# Mutating a nanobody against a Sphingomonadaceae cold shock protein

The target was a CspA family cold shock protein from Sphingomonadaceae, and the sequence used may cover only part of the protein. Members of this family typically bind single-stranded nucleic acids.

Target sequence: MTDEGGASSESARGEPGEAVYAATVKWFDVTRGFGFLIADDPAIGDILIHFSVLQEHGRRSLPEGARVECVAVRRQRGLQAREIRSIDVTNAIEPAKRPNDRVDRLKLVETAGPFVTVTVKWFNRLKGYGFVVRDSDSADIFVHMETLRLGHVEDVEPGDPLRARIVEGDKGPLVVAVERVD

The binder was a 123-residue nanobody (VHH).

Starting sequence: QVQLQESGGGLVQAGGSLRLSCTTSGLTSSILIMSWFRQAPGEEREFVGAIDWEGDKTDYADSVKGRFTISRDNAKNTFYLQMNSLKTEDTAVYYCAALARVPGSTTRYEDYWGQGTQVTVSS

A model of the two together, with the target as the first chain:
């Protein structure tokens, strides 16, 4: 067996049609319980992952940017992960602490700045996040899909104006509340 | 592009059962994940459950676990929501949604939504 890093042609032992992949977490939708990994070999594309393969690791989700080694099987519509062998979160992008109750969400909003006008740069519903920009600079400001859902502005397009409250932090600016521009 | 049509909604007494259908058409070979959502009047849209196209991986909202089951019939391009032990709080418009790969891409996806079907659970 040749141990080549990132090689997508390596077959997994014991099962036909399985192979081992080195990959990076692209995103994980905690609501639906699915996510995608991107294999190191760009010719392979995305690998669909379900939270059930994370249960042995004590997890229900993965942060963006985590490195994984997984066993995946080719199905009719692409690769699906069957087993996660290792998870390395050293370089992962940790999302803001998940405020699962209203008290935590309200406290984040209390510490944020006032509503300001921002422009949607792009938003990817499959990834569950996007970026907005302020008129005062070109810095990308992260916005999660759940924030848009709570503000009732789920149908955004590039160039759309929004009102947003922003928290400034060591990891950069984050949108914590939005509303439509009247 | 993918088109979705829900059916099977209606009036049912509490404790009863109902099966919703979501028929898919168009570029259905691109669908990767099917989901059910619901929305009661004056409330936010709520996740109900999801299933991958291959049909062996599911996730459900806690409020419906053990009562609702998602399944599929690939030959009919149809996904189902079997709802058992219905409660009045299950009253809502139910939507199916499909996450589908953009043709020619391995990294781009789009969500498609049905128009919804009303479920009313009476006491």
């Amino acid at each position: 067996m040749t141990d080549e890093g990132g090689a997508s042609s390596e077959s997994a032992r014991g099962e036909p049609g399985e192979a081992v992949y080195a990959a990076t977490v692209k995103w994980f939708d905690v609501t639906r319980g699915f996510g995608f990994l991107i294999a190191d070999d760009p010719a392979i594309g995305d690998i669909l992952i379900h939270f059930s393969v994370l249960q042995e690791h004590g997890r229900r989700s993965l942060p963006e940017g985590a490195r994984v080694e997984c066993v995946a099987v080719r199905r009719q519509r692409g690769l699906q992960a069957r087993e996660i062998r290792s998870i390395d979160v050293t370089n992962a992008i940790e999302p803001a602490k998940r405020p699962n109750d209203r008290v935590d969400r309200l406290k984040l909003v209390e510490t944020a700045g006032p509503f300001v006008t921002v422009t949607v740069k792009w938003f990817n519903r499959l990834k569950g996040y996007g970026f907005v920009v302020r008129d005062s600079d070109s810095a990308d400001i992260f916005v999660h899909m759940e924030t848009l859902r709570l503000g009732h502005v789920e149908d955004v397009e590039p160039g759309d104006p929004l009102r947003a409250r922003i928290v400034e932090g060591d990891k950069g600016p984050l949108v914590v509340a939005v509303e439509r521009v009247d | 592009q993918v088109q979705l049509q829900e059916s099977g909604g209606g009036l049912v007494q509490a404790g009863g059962s109902l099966r919703l259908s979501c028929t898919t058409s168009g570029l259905t070979s691109s669908i990767l994940i099917m989901s059910w959502f619901r929305q009661a009047p004056g409330e936010e849209r709520e996740f109900v459950g999801a299933i991958d196209w291959e049909g062996d991986k599911t996730d459900y909202a806690d409020s419906v676990k053990g009562r609702f089951t998602i399944s599929r019939d690939n030959a009919k391009n149809t996904f189902y929501l079997q709802m058992n032990s219905l409660k009045t709080e299950d009253t809502a418009v139910y939507y199916c949604a499909a996450l589908a790969r953009v043709p020619g891409s391995t990294t781009r996806y789009e969500d498609y939504w049905g128009q919804g079907t009303q479920v009313t659970v009476s006491s």

The site lay in the N-terminal half of the target. Its strands carried aromatic and aliphatic residues, including Trp27, Phe34, Phe36, Leu48 and His50, along with Lys26, Asp46 and Gln80. Around them were a short helix containing Phe51 and loops bearing Arg32, Arg60, Arg75 and Arg77.

All structures were computed, and every verdict on binding came from a prediction about the interface, with nothing measured. Each variant was built on the template, meaning the best design up to that point, and compared with it. The first template was the starting nanobody, which the model could not place reliably on the target. Numbering is sequential along each chain and follows no antibody scheme.

## L99W + R101Q

Computed binding went down with L99W + R101Q. These CDR3 mutations exchanged a leucine for a bulky indole and removed a positive charge. Neither template nor variant had a dependable binding position, so contacts could not explain the drop. Both mutations were discarded.

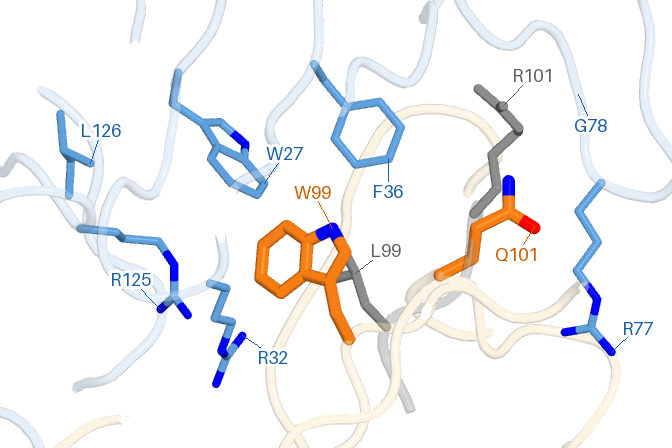
L99W + R101Q near target Trp27, Arg32, Phe36 and Arg77, with old side chains in gray, new ones in orange and target residues in blue. Only one of the repeated predictions is pictured each time, with dashes for its possible hydrogen bonds; the text follows the consensus of the predictions, so the two can differ.

## I31K + S35T

The CDR1 pair I31K + S35T scored below the template in the prediction. It replaced a hydrophobic side chain with a long, charged one and added a methyl group at position 35. The nanobody's placement stayed uncertain, leaving no structural explanation, and the template was unchanged.

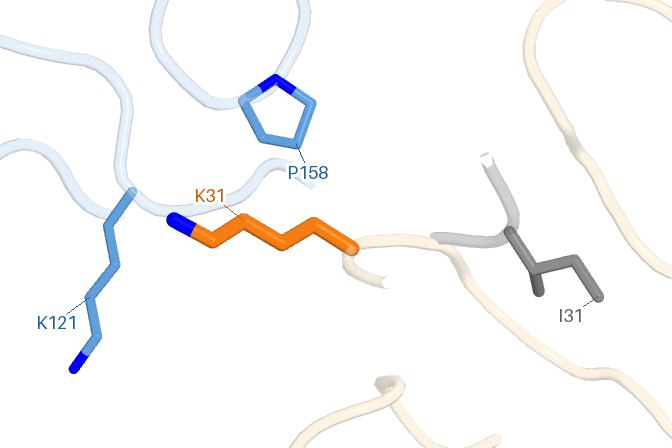
I31K near target Lys121 and Pro158, with the old binder superimposed on the new pose.

## W53I + D111N

With W53I in CDR2 and D111N in CDR3, predicted affinity was lower. The variant gave up an aromatic ring and a negative charge, but without a trustworthy complex neither loss could be tied to the result. The starting sequence remained the template.

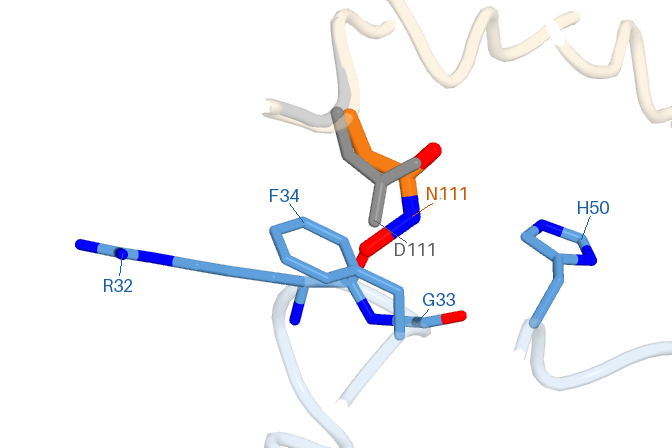
D111N near target Arg32, Phe34 and His50, with the old binder superimposed on the new pose.

## D52L + T106Y

D52L + T106Y made the nanobody far more likely to bind, by the model. A well-defined complex appeared, in which the new Leu52 in CDR2 rested against target Leu48 and His50. Tyr106 in CDR3 only grazed target Asp46.

Burying an aspartate against a leucine costs it its hydration, whereas a second leucine gains hydrophobic contact. That made D52L the more plausible cause, although this variant did not separate the mutations. Both entered the template.

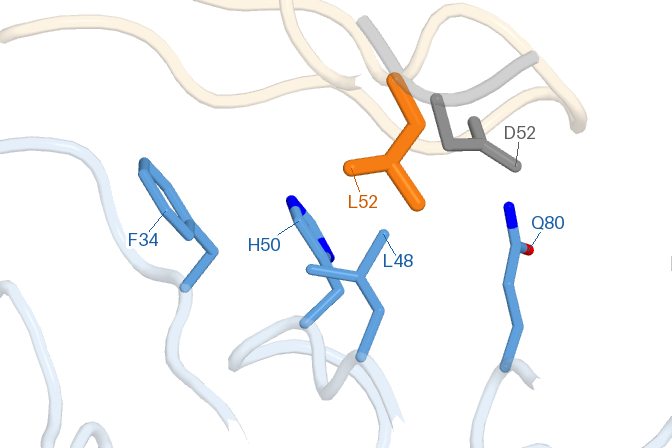
D52L beside target Phe34, Leu48, His50 and Gln80.

## I33V

The modelled interaction got stronger with I33V in CDR1. Ile33 had touched target Phe34 and Leu48, while the shorter valine touched only Phe34. Since binder Leu52 also lay against Leu48, removing one carbon may have eased crowding while preserving the hydrophobic contact with the phenyl ring. Val33 was carried forward.

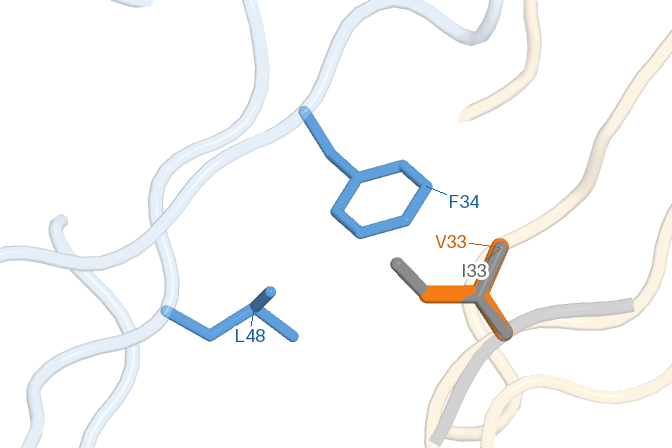
I33V beside target Phe34 and Leu48.

## S29D

S29D, also in CDR1, left computed binding about level. Serine and aspartate both hydrogen-bonded to target Arg77 through the binder's backbone. The added carboxylate formed no salt bridge with that arginine, so the side chain appeared to matter little. The template kept Ser29.

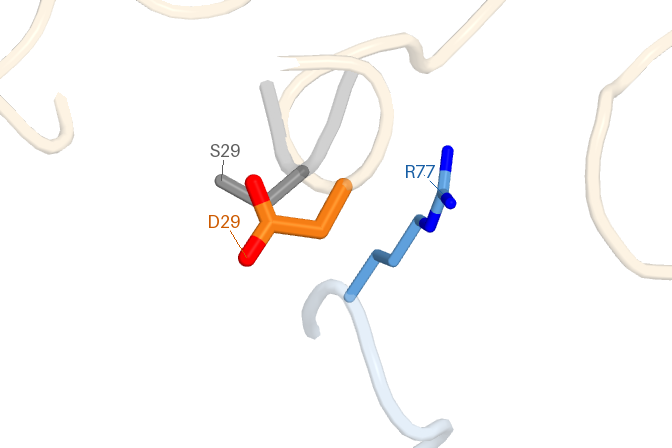
S29D beside target Arg77.

## R108L

Predicted affinity was essentially unchanged by R108L in CDR3. Arg108 had formed a salt bridge with target Asp160, outside the main site, and leucine made no persistent contact. A peripheral ion pair can be worth little because water solvates both partners well, which may explain the tolerance. The mutation was not adopted.

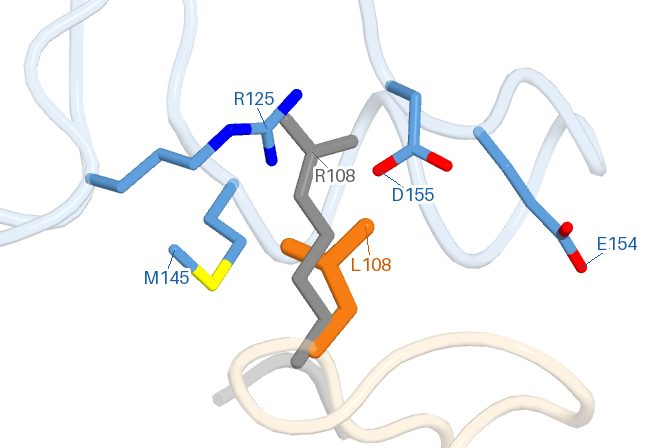
R108L near target Arg125, Met145, Glu154 and Asp155, with the old binder superimposed on the new pose.

## E54Y + T107E

Computed binding fell sharply with E54Y + T107E, and the model no longer settled on a complex. In the template, Glu54 of CDR2 lay along target Arg75, Gln76 and Arg77. It hydrogen-bonded to the backbone of Gln76 and Arg77, and its own backbone bonded to target Gln80. Thr107 of CDR3 made a backbone hydrogen bond to target Lys26.

A carboxylate is well suited to backbone amides in an arginine-rich loop, and a bulky, neutral tyrosine could hardly reproduce that arrangement. E54Y was therefore the likelier cause, though T107E may have contributed. Neither was kept.

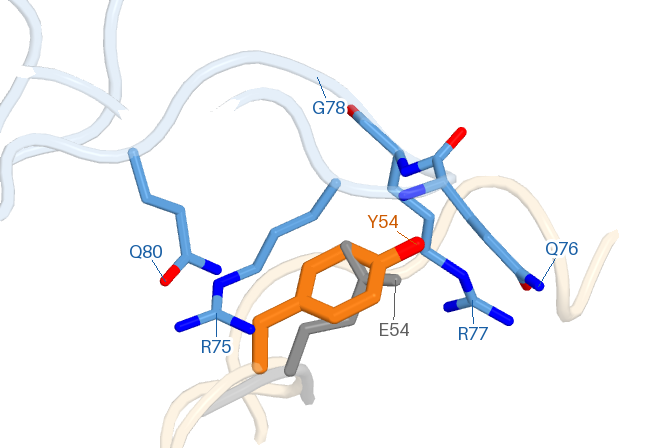
E54Y near target Arg75, Gln76, Arg77 and Gln80, with the variant superimposed on the earlier design's pose.

## L52F + D111S

L52F + D111S scored far below the template in the prediction, and the binding position became unreliable. Leu52 of CDR2 had fitted against target Leu48 and His50, where a larger, rigid ring may have lacked room. Asp111 of CDR3 had formed a salt bridge with target Arg32, which neutral serine could not maintain. Either mutation, or both, could account for the loss, and both were dropped.

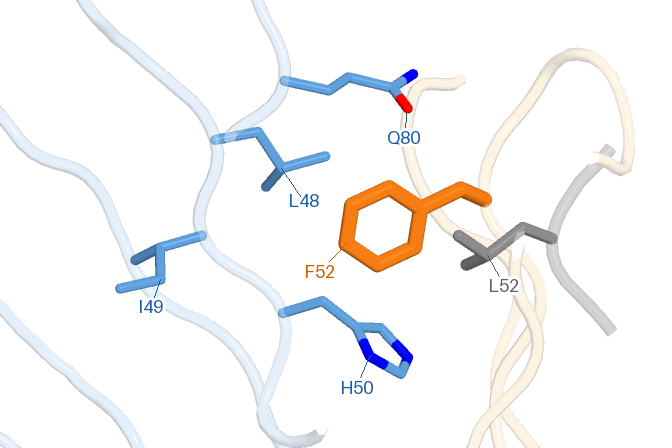
L52F beside target Leu48, Ile49, His50 and Gln80.

## L99R

L99R in CDR3 made the nanobody much less likely to bind, by the model. Leu99 had sat against target Phe34 and Phe36, and with arginine there no convincing complex formed. Arginine can stack on aromatic rings, but here it probably brought a charge into a snug hydrophobic contact near target Arg32. The earlier variant containing L99W was consistent with a preference for leucine, though it had a second mutation and no dependable structure. Leu99 stayed.

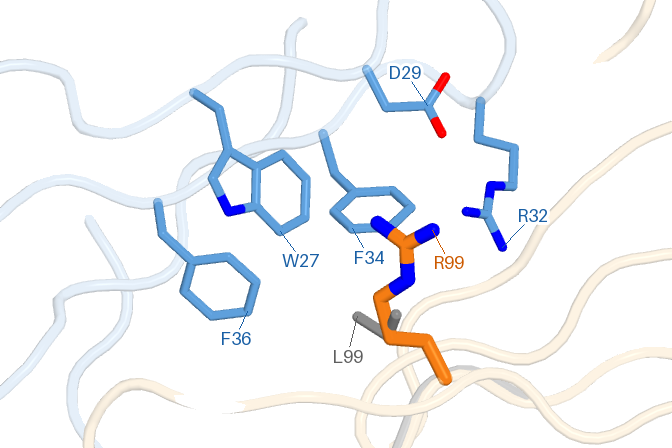
L99R near target Trp27, Arg32, Phe34 and Phe36, with the variant superimposed on the earlier design's pose.

## I31W + D59Q

Computed binding went up with I31W + D59Q. Position 31 in CDR1 kept its backbone hydrogen bond to target Arg77, and the indole added no contact. In CDR2, Asp59 had touched target Phe51 and formed a salt bridge with target Arg60. Gln59 stayed against Phe51, hydrogen-bonded to Arg60 and also reached target Arg32. Binder Ser35 gained a hydrogen bond to Arg32 as well.

A neutral amide may have been easier to bury beside Phe51 than a carboxylate, although this variant could not apportion the gain. Both mutations joined the template.

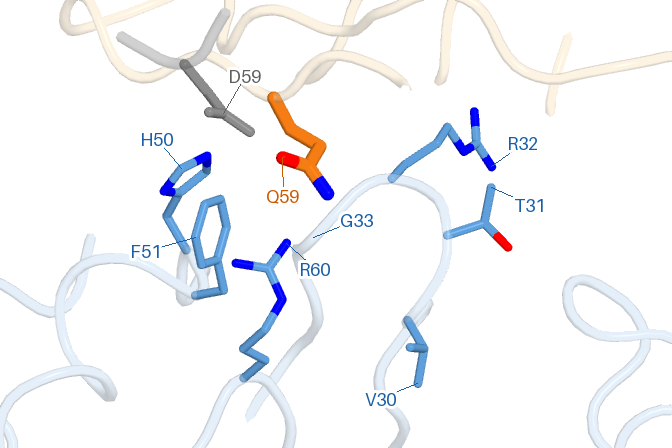
D59Q among target Thr31, Arg32, His50, Phe51 and Arg60.

## W31I

Predicted affinity was higher after W31I, which restored the original CDR1 residue. The backbone bond to target Arg77 persisted and the bond from binder Ser35 to target Arg32 disappeared, so the contacts did not explain the improvement.

The reversion did isolate D59Q. This sequence differed from the I33V template only at position 59, so glutamine had supplied the preceding gain and tryptophan had held it back. The variant became the template, with Ile31 and Gln59.

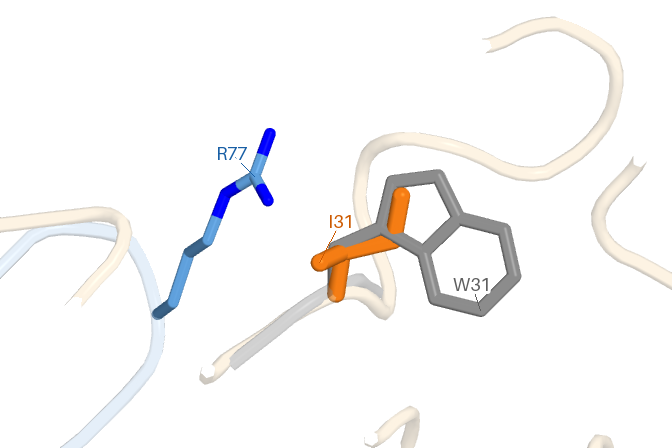
W31I beside target Arg77.

## T58L + Q59A

The CDR2 pair T58L + Q59A scored about even with the template in the prediction. Leu58 retained the backbone hydrogen bond to target His50. Ala59 lost the hydrogen bond to target Arg60 and only brushed Arg32, His50, Phe51 and Arg60.

Unless leucine compensated, the glutamine's specific contacts were dispensable. This suggested that D59Q had helped mainly by removing the aspartate, despite its salt bridge. The template retained Thr58 and Gln59.

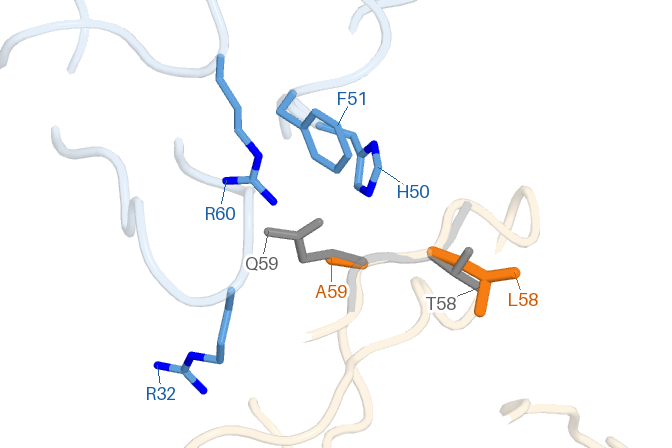
T58L + Q59A near target Arg32, His50, Phe51 and Arg60, with the old binder superimposed on the new pose.

## T28I

With T28I in CDR1, the modelled interaction held steady. Both residues bonded to target Arg77 through the binder's backbone, so the threonine hydroxyl seemed unnecessary and the added hydrophobic surface found no partner. Thr28 remained.

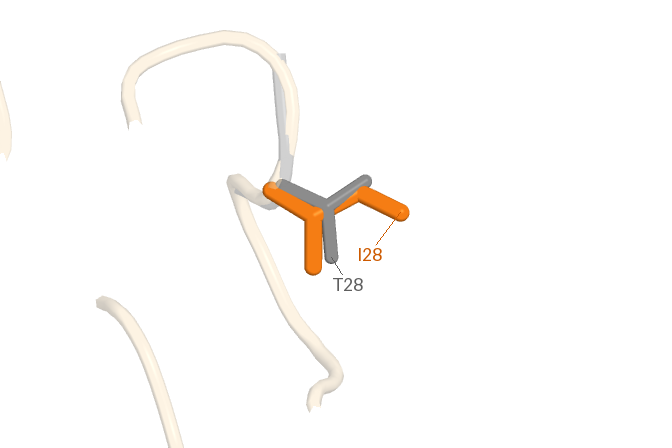
T28I, with no target residue near enough to be drawn.

## S29Q + Y109F

The modelled interaction got much weaker with S29Q + Y109F. In CDR1, Ser29 had only marginal contact with target Arg77 in this template, and Gln29 made a backbone hydrogen bond to it. In CDR3, Tyr109 had lain against target Phe36 and hydrogen-bonded to target Asp46. Phe109 kept the Phe36 contact and added target Trp27, but had no hydroxyl for Asp46. Binder Arg101 also lost its bond to the backbone of target Arg77 and formed a salt bridge with Asp46.

Because position 29 had tolerated aspartate, the missing hydroxyl and the accompanying Arg101 shift were the likelier explanation. Y109F was not tested alone, however. Both mutations were discarded.

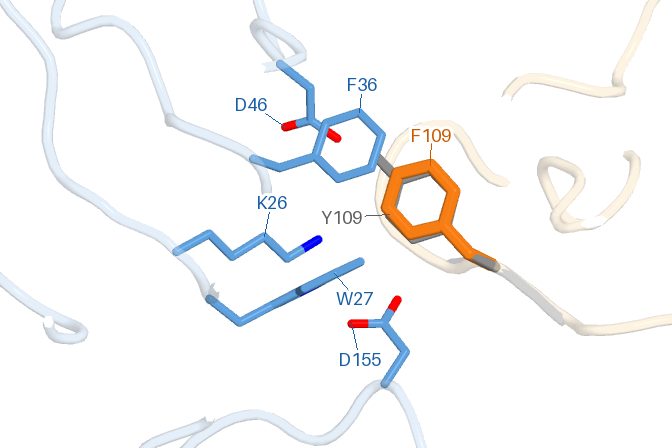
Y109F near target Lys26, Trp27, Phe36 and Asp46, with the old binder superimposed on the new pose.

## T58L + Y106T

Computed binding hardly moved with T58L + Y106T. This time Leu58 in CDR2 lost the backbone bond to target His50 and only skimmed His50 and Phe51. In CDR3, the restored Thr106 was as marginal against target Asp46 as tyrosine had been. Barring compensation between the mutations, Tyr106 contributed little, which supported Leu52 as the source of the large gain from D52L + T106Y. The template was unchanged.

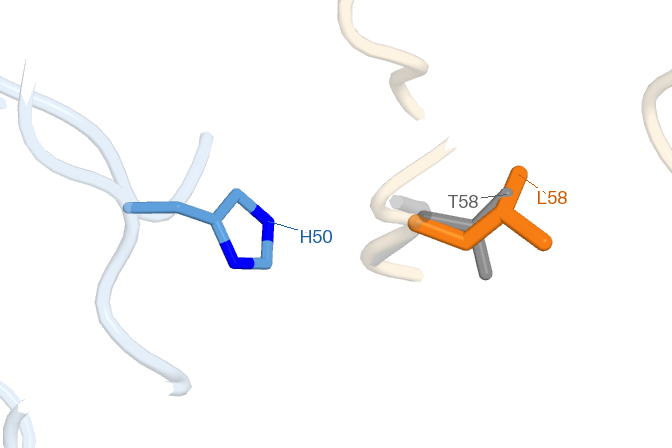
T58L beside target His50, with the old binder superimposed on the new pose.

## The resulting design

The best design overall was the template established by W31I, carrying I33V + D52L + D59Q + T106Y relative to the start. Its predicted affinity was far higher than that of the starting nanobody, and its interface was modelled with confidence.

Final sequence: QVQLQESGGGLVQAGGSLRLSCTTSGLTSSILVMSWFRQAPGEEREFVGAILWEGDKTQYADSVKGRFTISRDNAKNTFYLQMNSLKTEDTAVYYCAALARVPGSYTRYEDYWGQGTQVTVSS

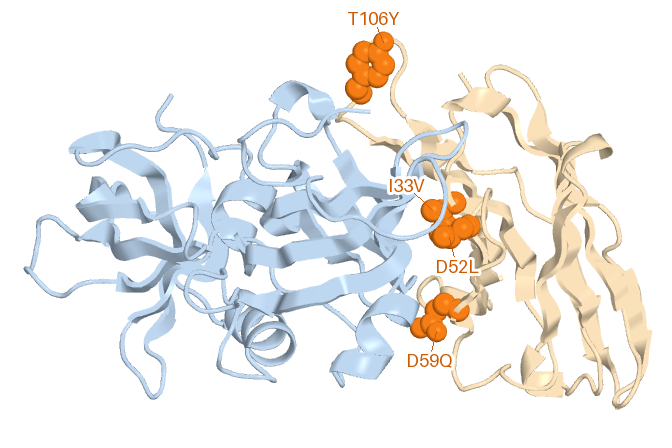
The whole final complex, with the target in pale blue, the binder in pale orange and side chains that differ from the start as orange spheres.

## What the predictions favored

The predictions favored modest aliphatic side chains over the target's hydrophobic strands: binder Leu52 against Leu48 and His50, Val33 against Phe34, and Leu99 against Phe34 and Phe36. Binder Leu32 also met target Phe36, and framework Phe37 and Phe47 met target Arg32, though these were never varied. Charge or extra bulk at 52 and 99 looked worth avoiding, with L99R the clearest evidence, and valine was preferred to isoleucine at 33.

Around that core, the model appeared to favor an acidic Glu54 for the target's Arg75 to Arg77 loop, an acidic Asp111 for target Arg32, and a hydroxyl-bearing Tyr109 for target Phe36 and Asp46. Each inference rested on paired mutations. Position 59, beside target Phe51, did better with neutral glutamine than with aspartate, and position 31 did better with isoleucine than with tryptophan.

Binder positions 28, 29, 58, 106 and 108 each accepted a substitution with little predicted effect, and made mostly backbone or peripheral contacts. Overall, the predictions favored a closely fitted aliphatic core with its neighboring polar contacts preserved, over added bulk or charge.